Side-chain substitutions in a minibinder against a four-helix bundle protein

Target, a four-helix bundle protein from the FCB group: MKEELFSYRDLAAYQRSKTLVSEIYGILESFPQKETYALCDQLRRAVISIPSNIAEGMGRVSVKEQIHFIEIAFGSLYEVMCQTELAKDLNYISEAQFKNIEETVRDVAKPLSGLRTKRINLVKGIPEGK

Starting binder, 75 residues: SLKRRLYLYLMFFFKYKIFNGFHPDAMDFFFKIKDKIPSFKSLEELKSLIEEEMPGELDEEAIEEAEEAAEEAAS

Co-folded model of the target and the binder:
């Protein structure tokens, strides 16, 4: 197999989103059972969607399709952050757990934004670095 | 609660903007606005900050989508 088939593995956005998945799964241990099919389920689905859509997008030939999947990943990132805010407000997670998750969300957001901007510029014909 | 409604409103607003008119600095604005939510006493304060940070992005369609989605999710 060619290394290019799995090129998403080298992306900071992908690697950091896997870290976010691990961190979210870790905090779910402290959620009450009444949330199993509510906030926990929503958080799991949203956080797994981030690396999944990054990988899906990078497998597409069309740059416009790549942008679409990156945008789906962004939507899920917003969802994870807001649901983590709710978990903190409900006292399901500590301030330390919240701050750690927030930091990782920021660490995913930066390279994910760069992936999108680069592809938008390709569609518009704008040179990299502008 | 009010904070819950504000976070959901913000989430759906940015999800809507991603798919219907993505702003190049959206994520930076999201974090800036999100950090202010604990200080807000009404949805109008959130809307005002969004308009200040992202002038012209609070059109009627975006508002309607975010309010409907946030209310549905909150109920």
């Amino acid at each position: 197999m060619k290394e290019e088939l799995f090129s998403y593995r080298d992306l900071a956005a992908y690697q950091r989103s896997k870290t976010l998945v691990s961190e979210i799964y870790g905090i779910l241990e402290s959620f009450p059972q009444k949330e199993t099919y509510a906030l926990c389920d929503q958080l799991r689905r949203a956080v797994i969607s981030i690396p999944s859509n990054i990988a899906e997008g990078m497998g597409r030939v069309s740059v416009k399709e790549q942008i679409h999947f990156i945008e789906i990943a962004f939507g899920s990132l917003y969802e994870v952050m807001c649901q983590t805010e709710l978990a903190k407000d409900l006292n399901y997670i500590s301030e330390a757990q919240f701050k750690n998750i927030e930091e990782t969300v920021r660490d995913v957001a930066k390279p994910l934004s760069g992936l999108r901007t680069k592809r938008i510029n390709l569609v518009k014909g704008i040179p990299e670095g502008k | 609660s009010l904070k819950r409604r504000l976070y959901l409103y913000l989430m759906f607003f940015f999800k809507y903007k991603i798919f219907n008119g993505f702003h190049p600095d959206a994520m930076d604005f999201f974090f800036k606005i999100k950090d202010k939510i604990p200080s807000f006493k009404s949805l109008e304060e959130l809307k005002s900050l969004i308009e200040e940070e992202m002038p012209g992005e609070l059109d009627e369609e975006a508002i309607e989508e975010a309010e409907e989605a946030a209310e549905e999710a909150a109920s």

The site lay on the target's helices, with the nonpolar and aromatic residues I72, F74, L77, Y78, M81, L86 and V105 among charged ones such as E79, E85, D89, E102, R106 and R116. The binder met it with helix 1, helix 2 and the loop between them. Below, positions up to 35 belong to the binder and those from 68 upward to the target. All structures and effects on binding were computational judgments, not measurements. Each variant was built on and compared with the template, the best design up to that point.

Relative to the starting design, H23E made the binder a better predicted binder of the target. H23, in the loop, had no stable partner, whereas E23 formed a salt bridge with the target's K124. The backbones of I18 and F22 also gained hydrogen bonds to R116, although the K3–D89 salt bridge and the I18–E71 contact were lost. The benefit may have come from the new charge pair, a better seated loop, or both. This variant became the template.

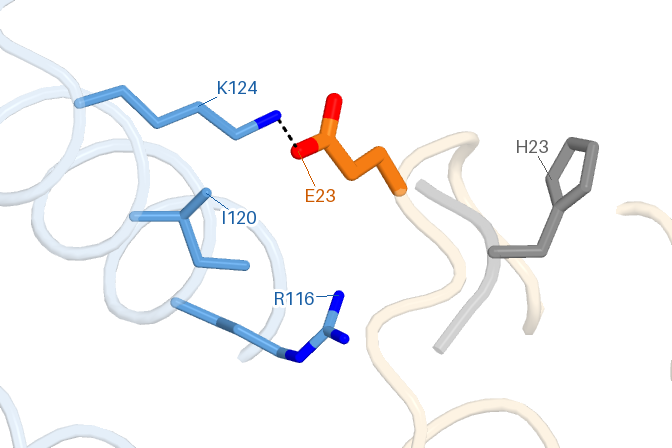
H23E near target R116, I120 and K124, with the old side chain in gray, the new one in orange and target residues in blue. Throughout, dashed lines are the polar contacts of just the one model drawn; the text follows the consensus of the predictions, so the two can differ.

Given F31K, the binder was predicted to bind the target far worse. F31, in helix 2, had rested against the target's M81, V105, E102 and R106, and with lysine no reliable complex emerged. A flexible, charged chain was probably a poor replacement for a broad ring over this partly nonpolar surface. F31 was kept.

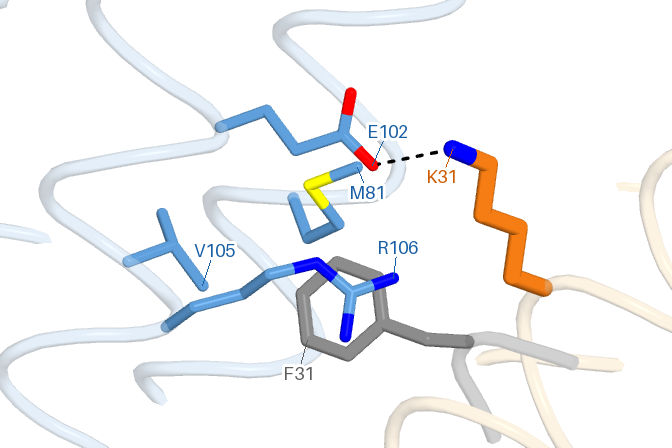
F31K with target M81, E102, V105 and R106.

Adding E23D was expected to make binding weaker. Aspartate kept the charge but was one methylene shorter, and it only grazed the target's R116, with no salt bridge to K124. It may have brought a charge to the loop without the reach to pair it. The template was unchanged.

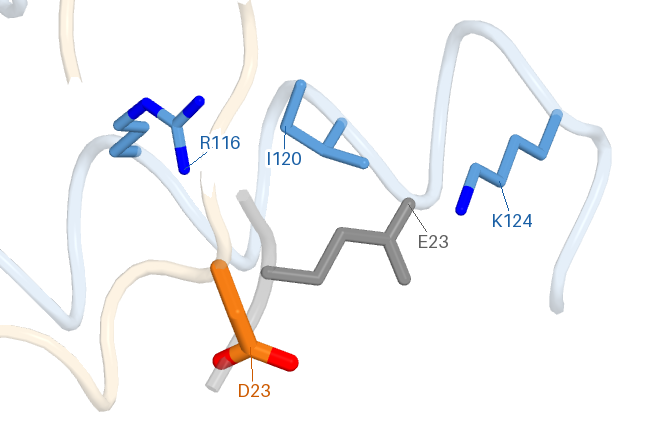
E23D with target R116, I120 and K124.

Against the template, M27L gave a much poorer predicted binder. From the loop, M27 had nestled among the target's F74, L77, Y78 and A109, and the leucine variant could not be placed with confidence. Both side chains are hydrophobic, so shape was the likely issue: methionine is slender and flexible, while leucine is shorter and branched. M27 stayed.

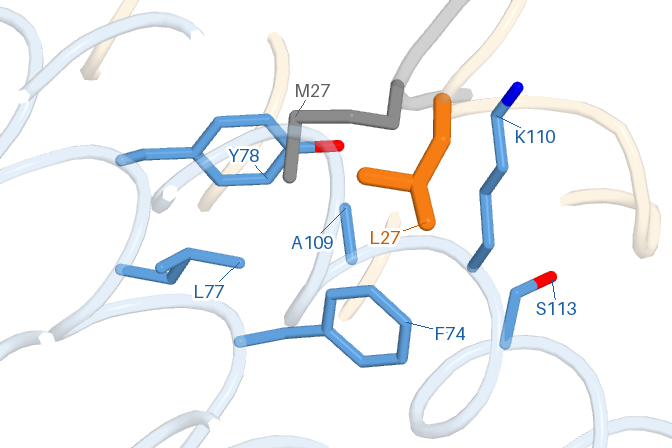
M27L with target F74, L77, Y78, A109, K110 and S113.

With R4L+M11I+E23M+F31A, the binder was expected to bind far worse. In the template, R4 had lain against the target's L86, M11 against Y78, E79 and C82, and E23 had paired with K124. The variant yielded no trustworthy arrangement. Removing the F31 ring was a plausible cause, given F31K, but the four effects could not be separated. None was carried forward.

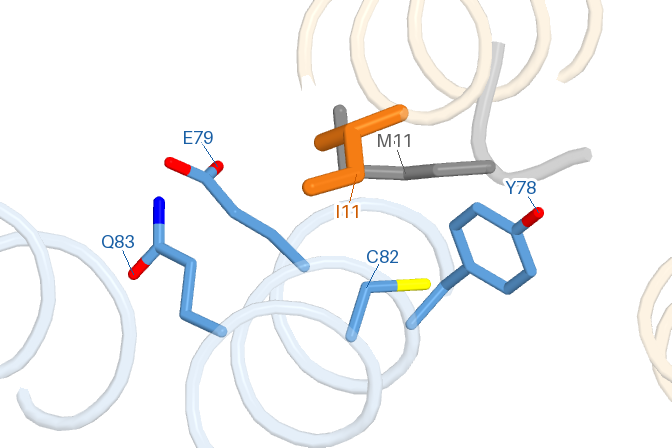
M11I with target Y78, E79, C82 and Q83.

Introducing K3Y made predicted binding much weaker. K3, early in helix 1, had only brushed the target's D89 in this template, yet with tyrosine the binder had no dependable placement. So marginal a contact did not explain so large a loss. The substitution was dropped.

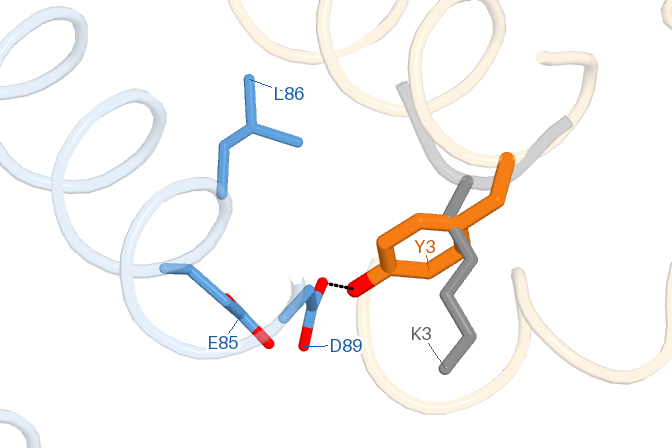
K3Y with target E85, L86 and D89.

Compared with the template, F19M produced a better predicted binder. M19, in helix 1, leaned on the target's E71 and I72 just as phenylalanine had, and K3 recovered its salt bridge with D89. A pliable chain may have fitted this edge of the site more easily than a rigid ring, though the unchanged partners left that uncertain. This became the template.

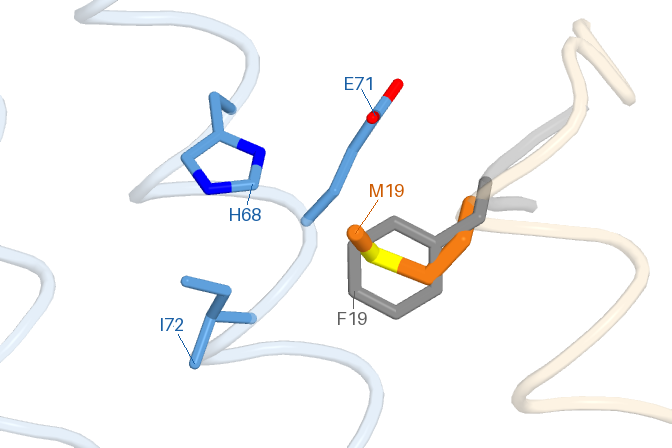
F19M with target H68, E71 and I72.

Once given F30Y, the binder was predicted to bind far better. F30, in helix 2, had touched the target's Y78, M81 and C82, and Y30 retained the first two. K15 packed against E79, while the target's E85 lost its hydrogen bond from Y7 and its packing with K34. Tyrosine preserves the ring and adds a hydroxyl, which might suit a partly exposed position, but the contacts did not account for the size of the gain. Y30 entered the template.

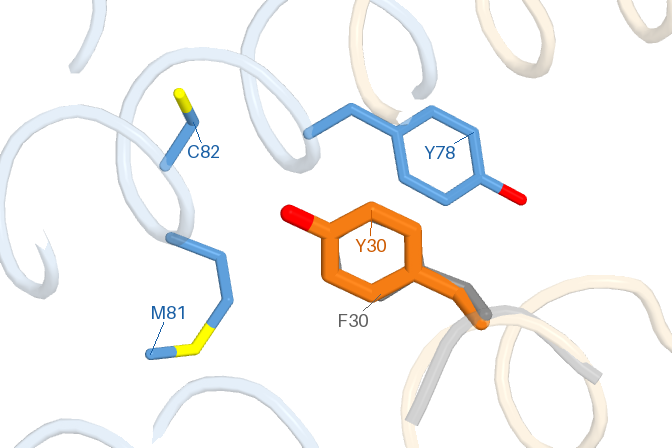
F30Y with target Y78, M81 and C82.

Adding K3R+F22Y+A26G+K34R was expected to make binding tighter. In the loop, A26 had skimmed the target's Y78, whereas G26 made a backbone hydrogen bond to S113, perhaps because glycine let the chain approach more closely. Y22 kept the backbone bond to R116. R34, in helix 2, preserved the salt bridges to E85 and E102 and packed against E85 instead of M81, though it sat near the like-charged R106. R3 lost the lysine's salt bridge to D89. Nearby, P24 gained contact with F74 and M27 with M81, while F31 lost V105. No single substitution could be credited, and all four were carried forward.

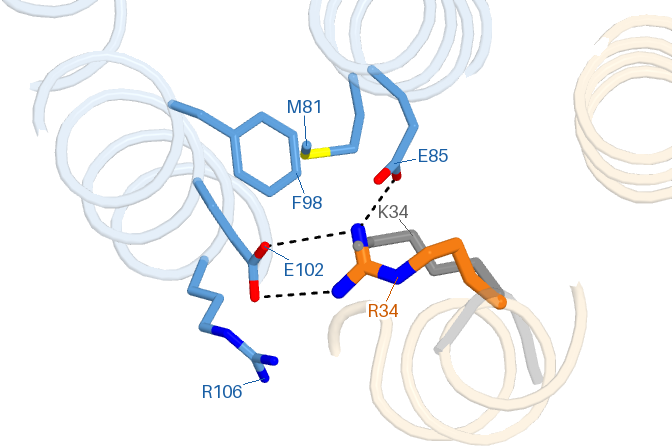
K34R with target M81, E85, F98, E102 and R106.

Relative to this template, D25L made the binder a poorer predicted binder. Neither side chain did much directly, D25 grazing the target's S113 and L25 grazing Y78. However, the E23–K124 salt bridge, the G26–S113 hydrogen bond and the M19–E71 contact disappeared, with only a backbone bond from G21 to R116 in return. Aspartate often stabilizes turns and may have helped shape this loop. D25 was retained.

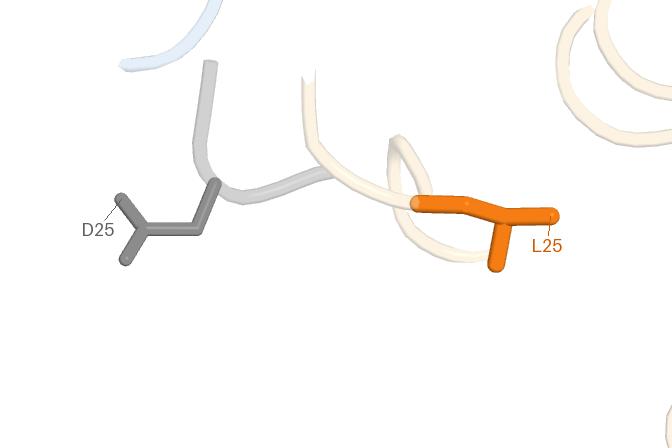
D25L, with the earlier binder overlaid on the new pose and no target residue near enough to draw.

With D28E, the binder was predicted to bind about as well as before. D28, in helix 2, had no consistent partner, and the longer glutamate reached the target's R106 to form a salt bridge. P24 gained contacts with S113 and R116, while E23 lost I120. An exposed ion pair often repays little more than the cost of displacing water, which may have applied here. The template stood.

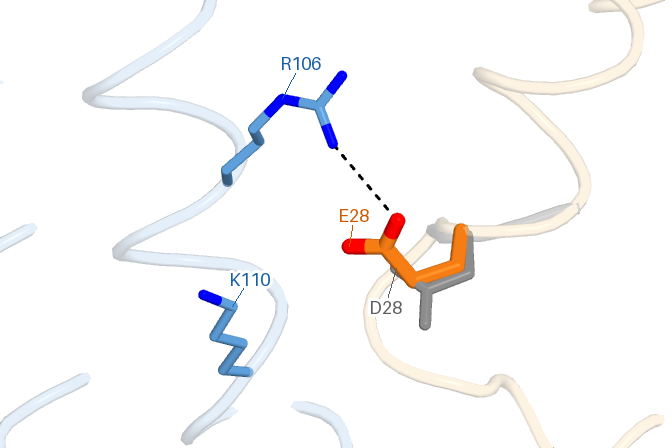
D28E with target R106 and K110.

Introducing Y30R was expected to weaken binding greatly. Y30 had lain against the target's Y78 and M81, and arginine left no credible complex. Since both phenylalanine and tyrosine had been accommodated, this patch seemed to need an uncharged ring. Y30 stayed.

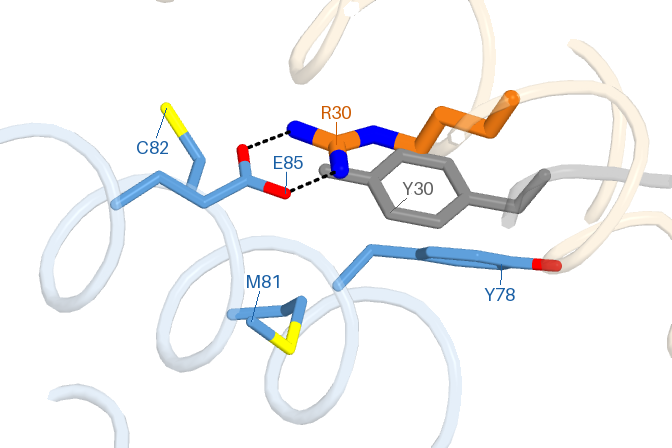
Y30R with target Y78, M81, C82 and E85.

Set against the template, R3Y+F14L+I18A+G26S gave a far poorer predicted binder. Y3 settled against the target's D89, and L14 still met Y78. I18, in helix 1, had spanned E71, F74, Y78 and R116, but alanine reached only F74 and Y78. S26 touched A109 and K110 in place of the backbone bond to S113. The R4–L86, M19–E71 and Y22–R116 contacts also went, while G21 gained a backbone bond to R116. Smaller side chains on helix 1 and a shifted loop could both have contributed. The set was discarded.

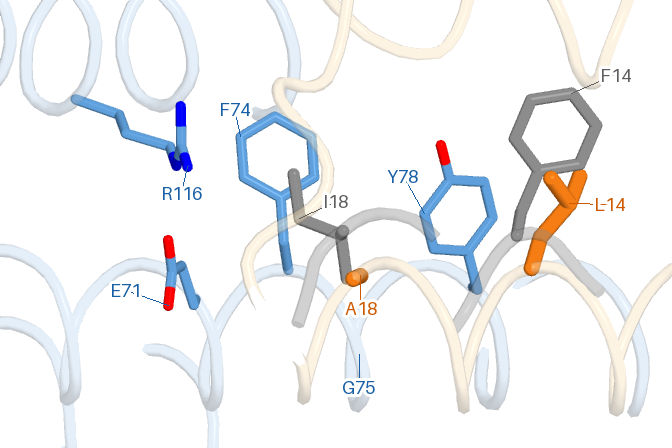
I18A and F14L with target E71, F74, G75, Y78 and R116.

Given L8M, the binder was expected to bind no differently. Both leucine and methionine at this helix 1 position made only glancing contact with the target's C82 and L86, so the exchange probably lay too far out to matter. L8 was kept.

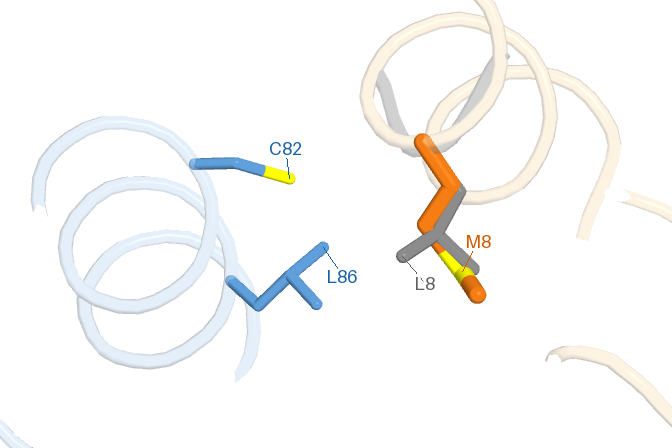
L8M with target C82 and L86.

Adding E23P left predicted binding about the same. E23 had packed against the target's I120 and paired with K124, while proline merely brushed R116. P24 traded F74 for T117, and I18 lost Y78. The salt bridge was thus dispensable in this template. Proline may have compensated by stiffening the loop, which aspartate would not have done to the same degree. E23 remained.

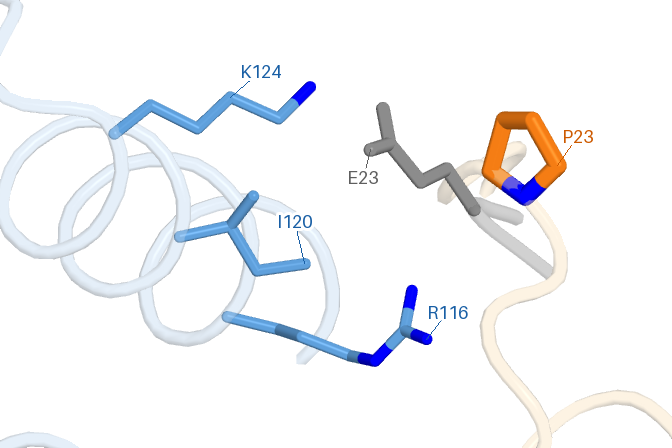
E23P with target R116, I120 and K124.

Relative to the template, R34L yielded a poorer predicted binder. Leucine still packed against the target's E85 but could not form the salt bridges to E85 and E102. Y7 regained its hydrogen bond to E85, and E23 lost I120. A positive charge between the two glutamates appeared to be worth more than relief from the nearby R106. R34 was kept.

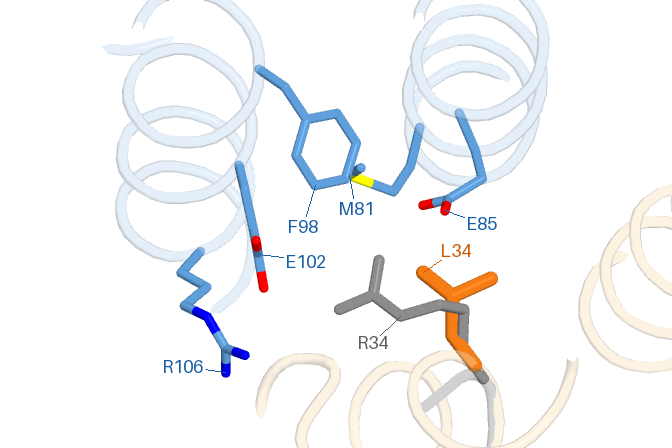
R34L with target M81, E85, F98, E102 and R106.

With G26R, the binder was predicted to bind worse. The backbone hydrogen bond to the target's S113 was lost, and arginine only skimmed Y78. D25 took up contacts with S113 and F74, and R3 paired with D89, but P24 lost F74 and M27 lost M81 and V105. The bulky side chain probably rearranged the loop and loosened the seating of M27. The template kept G26.

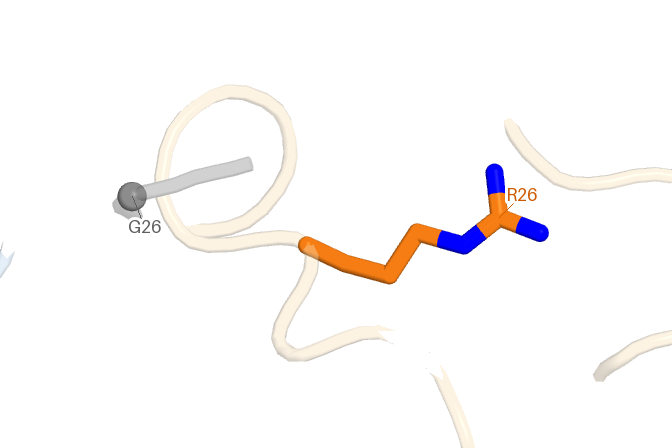
G26R, with the earlier binder overlaid on the new pose and no target residue near enough to draw.

Introducing R3Y was expected to leave binding essentially unchanged. R3 had scarcely reached the target's D89, and Y3 had no lasting contact; R34 also lost its packing against E85. Tyrosine here had been very costly in an earlier template, so its effect seemed to depend on the rest of the binder, for reasons the contacts did not reveal. R3 stayed.

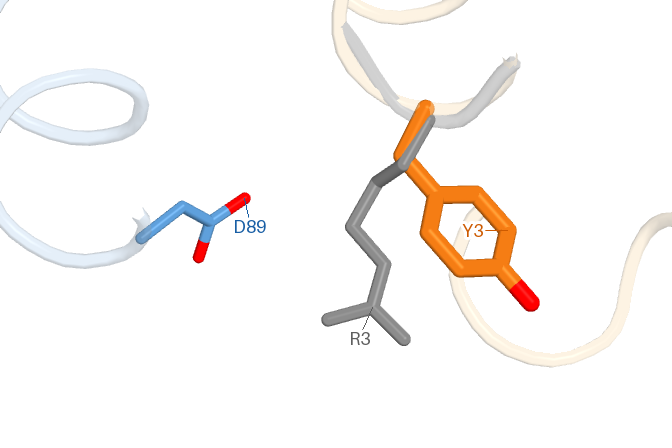
R3Y with target D89.

Compared with the template, Y7L+F14L+K15Q+F31M made the binder a much poorer predicted binder. L7 kept the target's E85 but lost L86, while L14 and M31 kept the partners of the rings they replaced. Q15 gave up the salt bridge to E79, hydrogen bonding to the backbone of G75 and touching Y78 instead. R3 gained salt bridges to E85 and D89, and E23 a backbone bond to R116, but I18 lost E71 and Y78 and P24 lost F74. Removing three rings and a charge pair plausibly outweighed the polar gains, although no one substitution could be blamed. None was adopted.

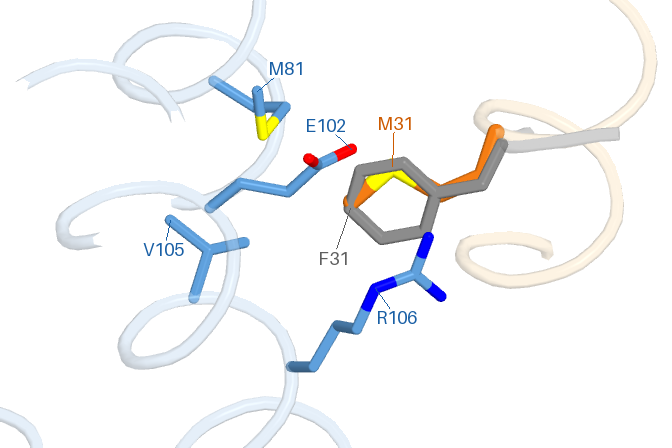
F31M with target M81, E102, V105 and R106.

The best design overall carried K3R+F19M+F22Y+E23's parent substitution H23E+A26G+F30Y+K34R. It had a confidently modelled interface and was predicted to bind far better than the starting binder.

Final binder: SLRRRLYLYLMFFFKYKIMNGYEPDGMDFYFKIRDKIPSFKSLEELKSLIEEEMPGELDEEAIEEAEEAAEEAAS

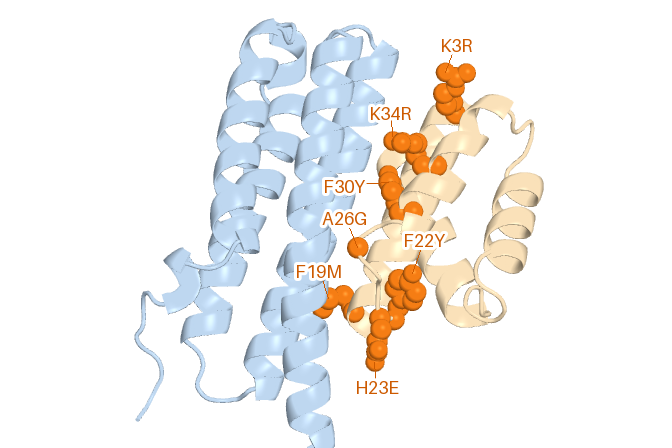
The final complex, with the target in pale blue, the binder in pale orange and side chains that differ from the start as orange spheres.

For this target, the predictions favored a hydrophobic center built from binder positions 27, 30 and 31: methionine at 27 among the target's F74, L77, Y78, M81, V105 and A109, tyrosine at 30 against Y78 and M81, and phenylalanine at 31 over M81, E102 and R106. Helix 1 extended that surface with Y7, M11, F14 and I18 and paired K15 with the target's E79, though these five were only changed in groups. Methionine was preferred to phenylalanine at 19. Position 34 favored a positive side chain facing the target's E85 and E102. The loop did best with D25, G26 beside the target's S113, and glutamate or proline at 23.

The predictions argued against leucine at 25, 27 or 34, positive charge at 30 or 31, arginine at 26 and aspartate at 23. Conservative changes at 8 and 28 made little difference, even when they added a salt bridge, and tyrosine at 3 was tolerated in one template but not in another.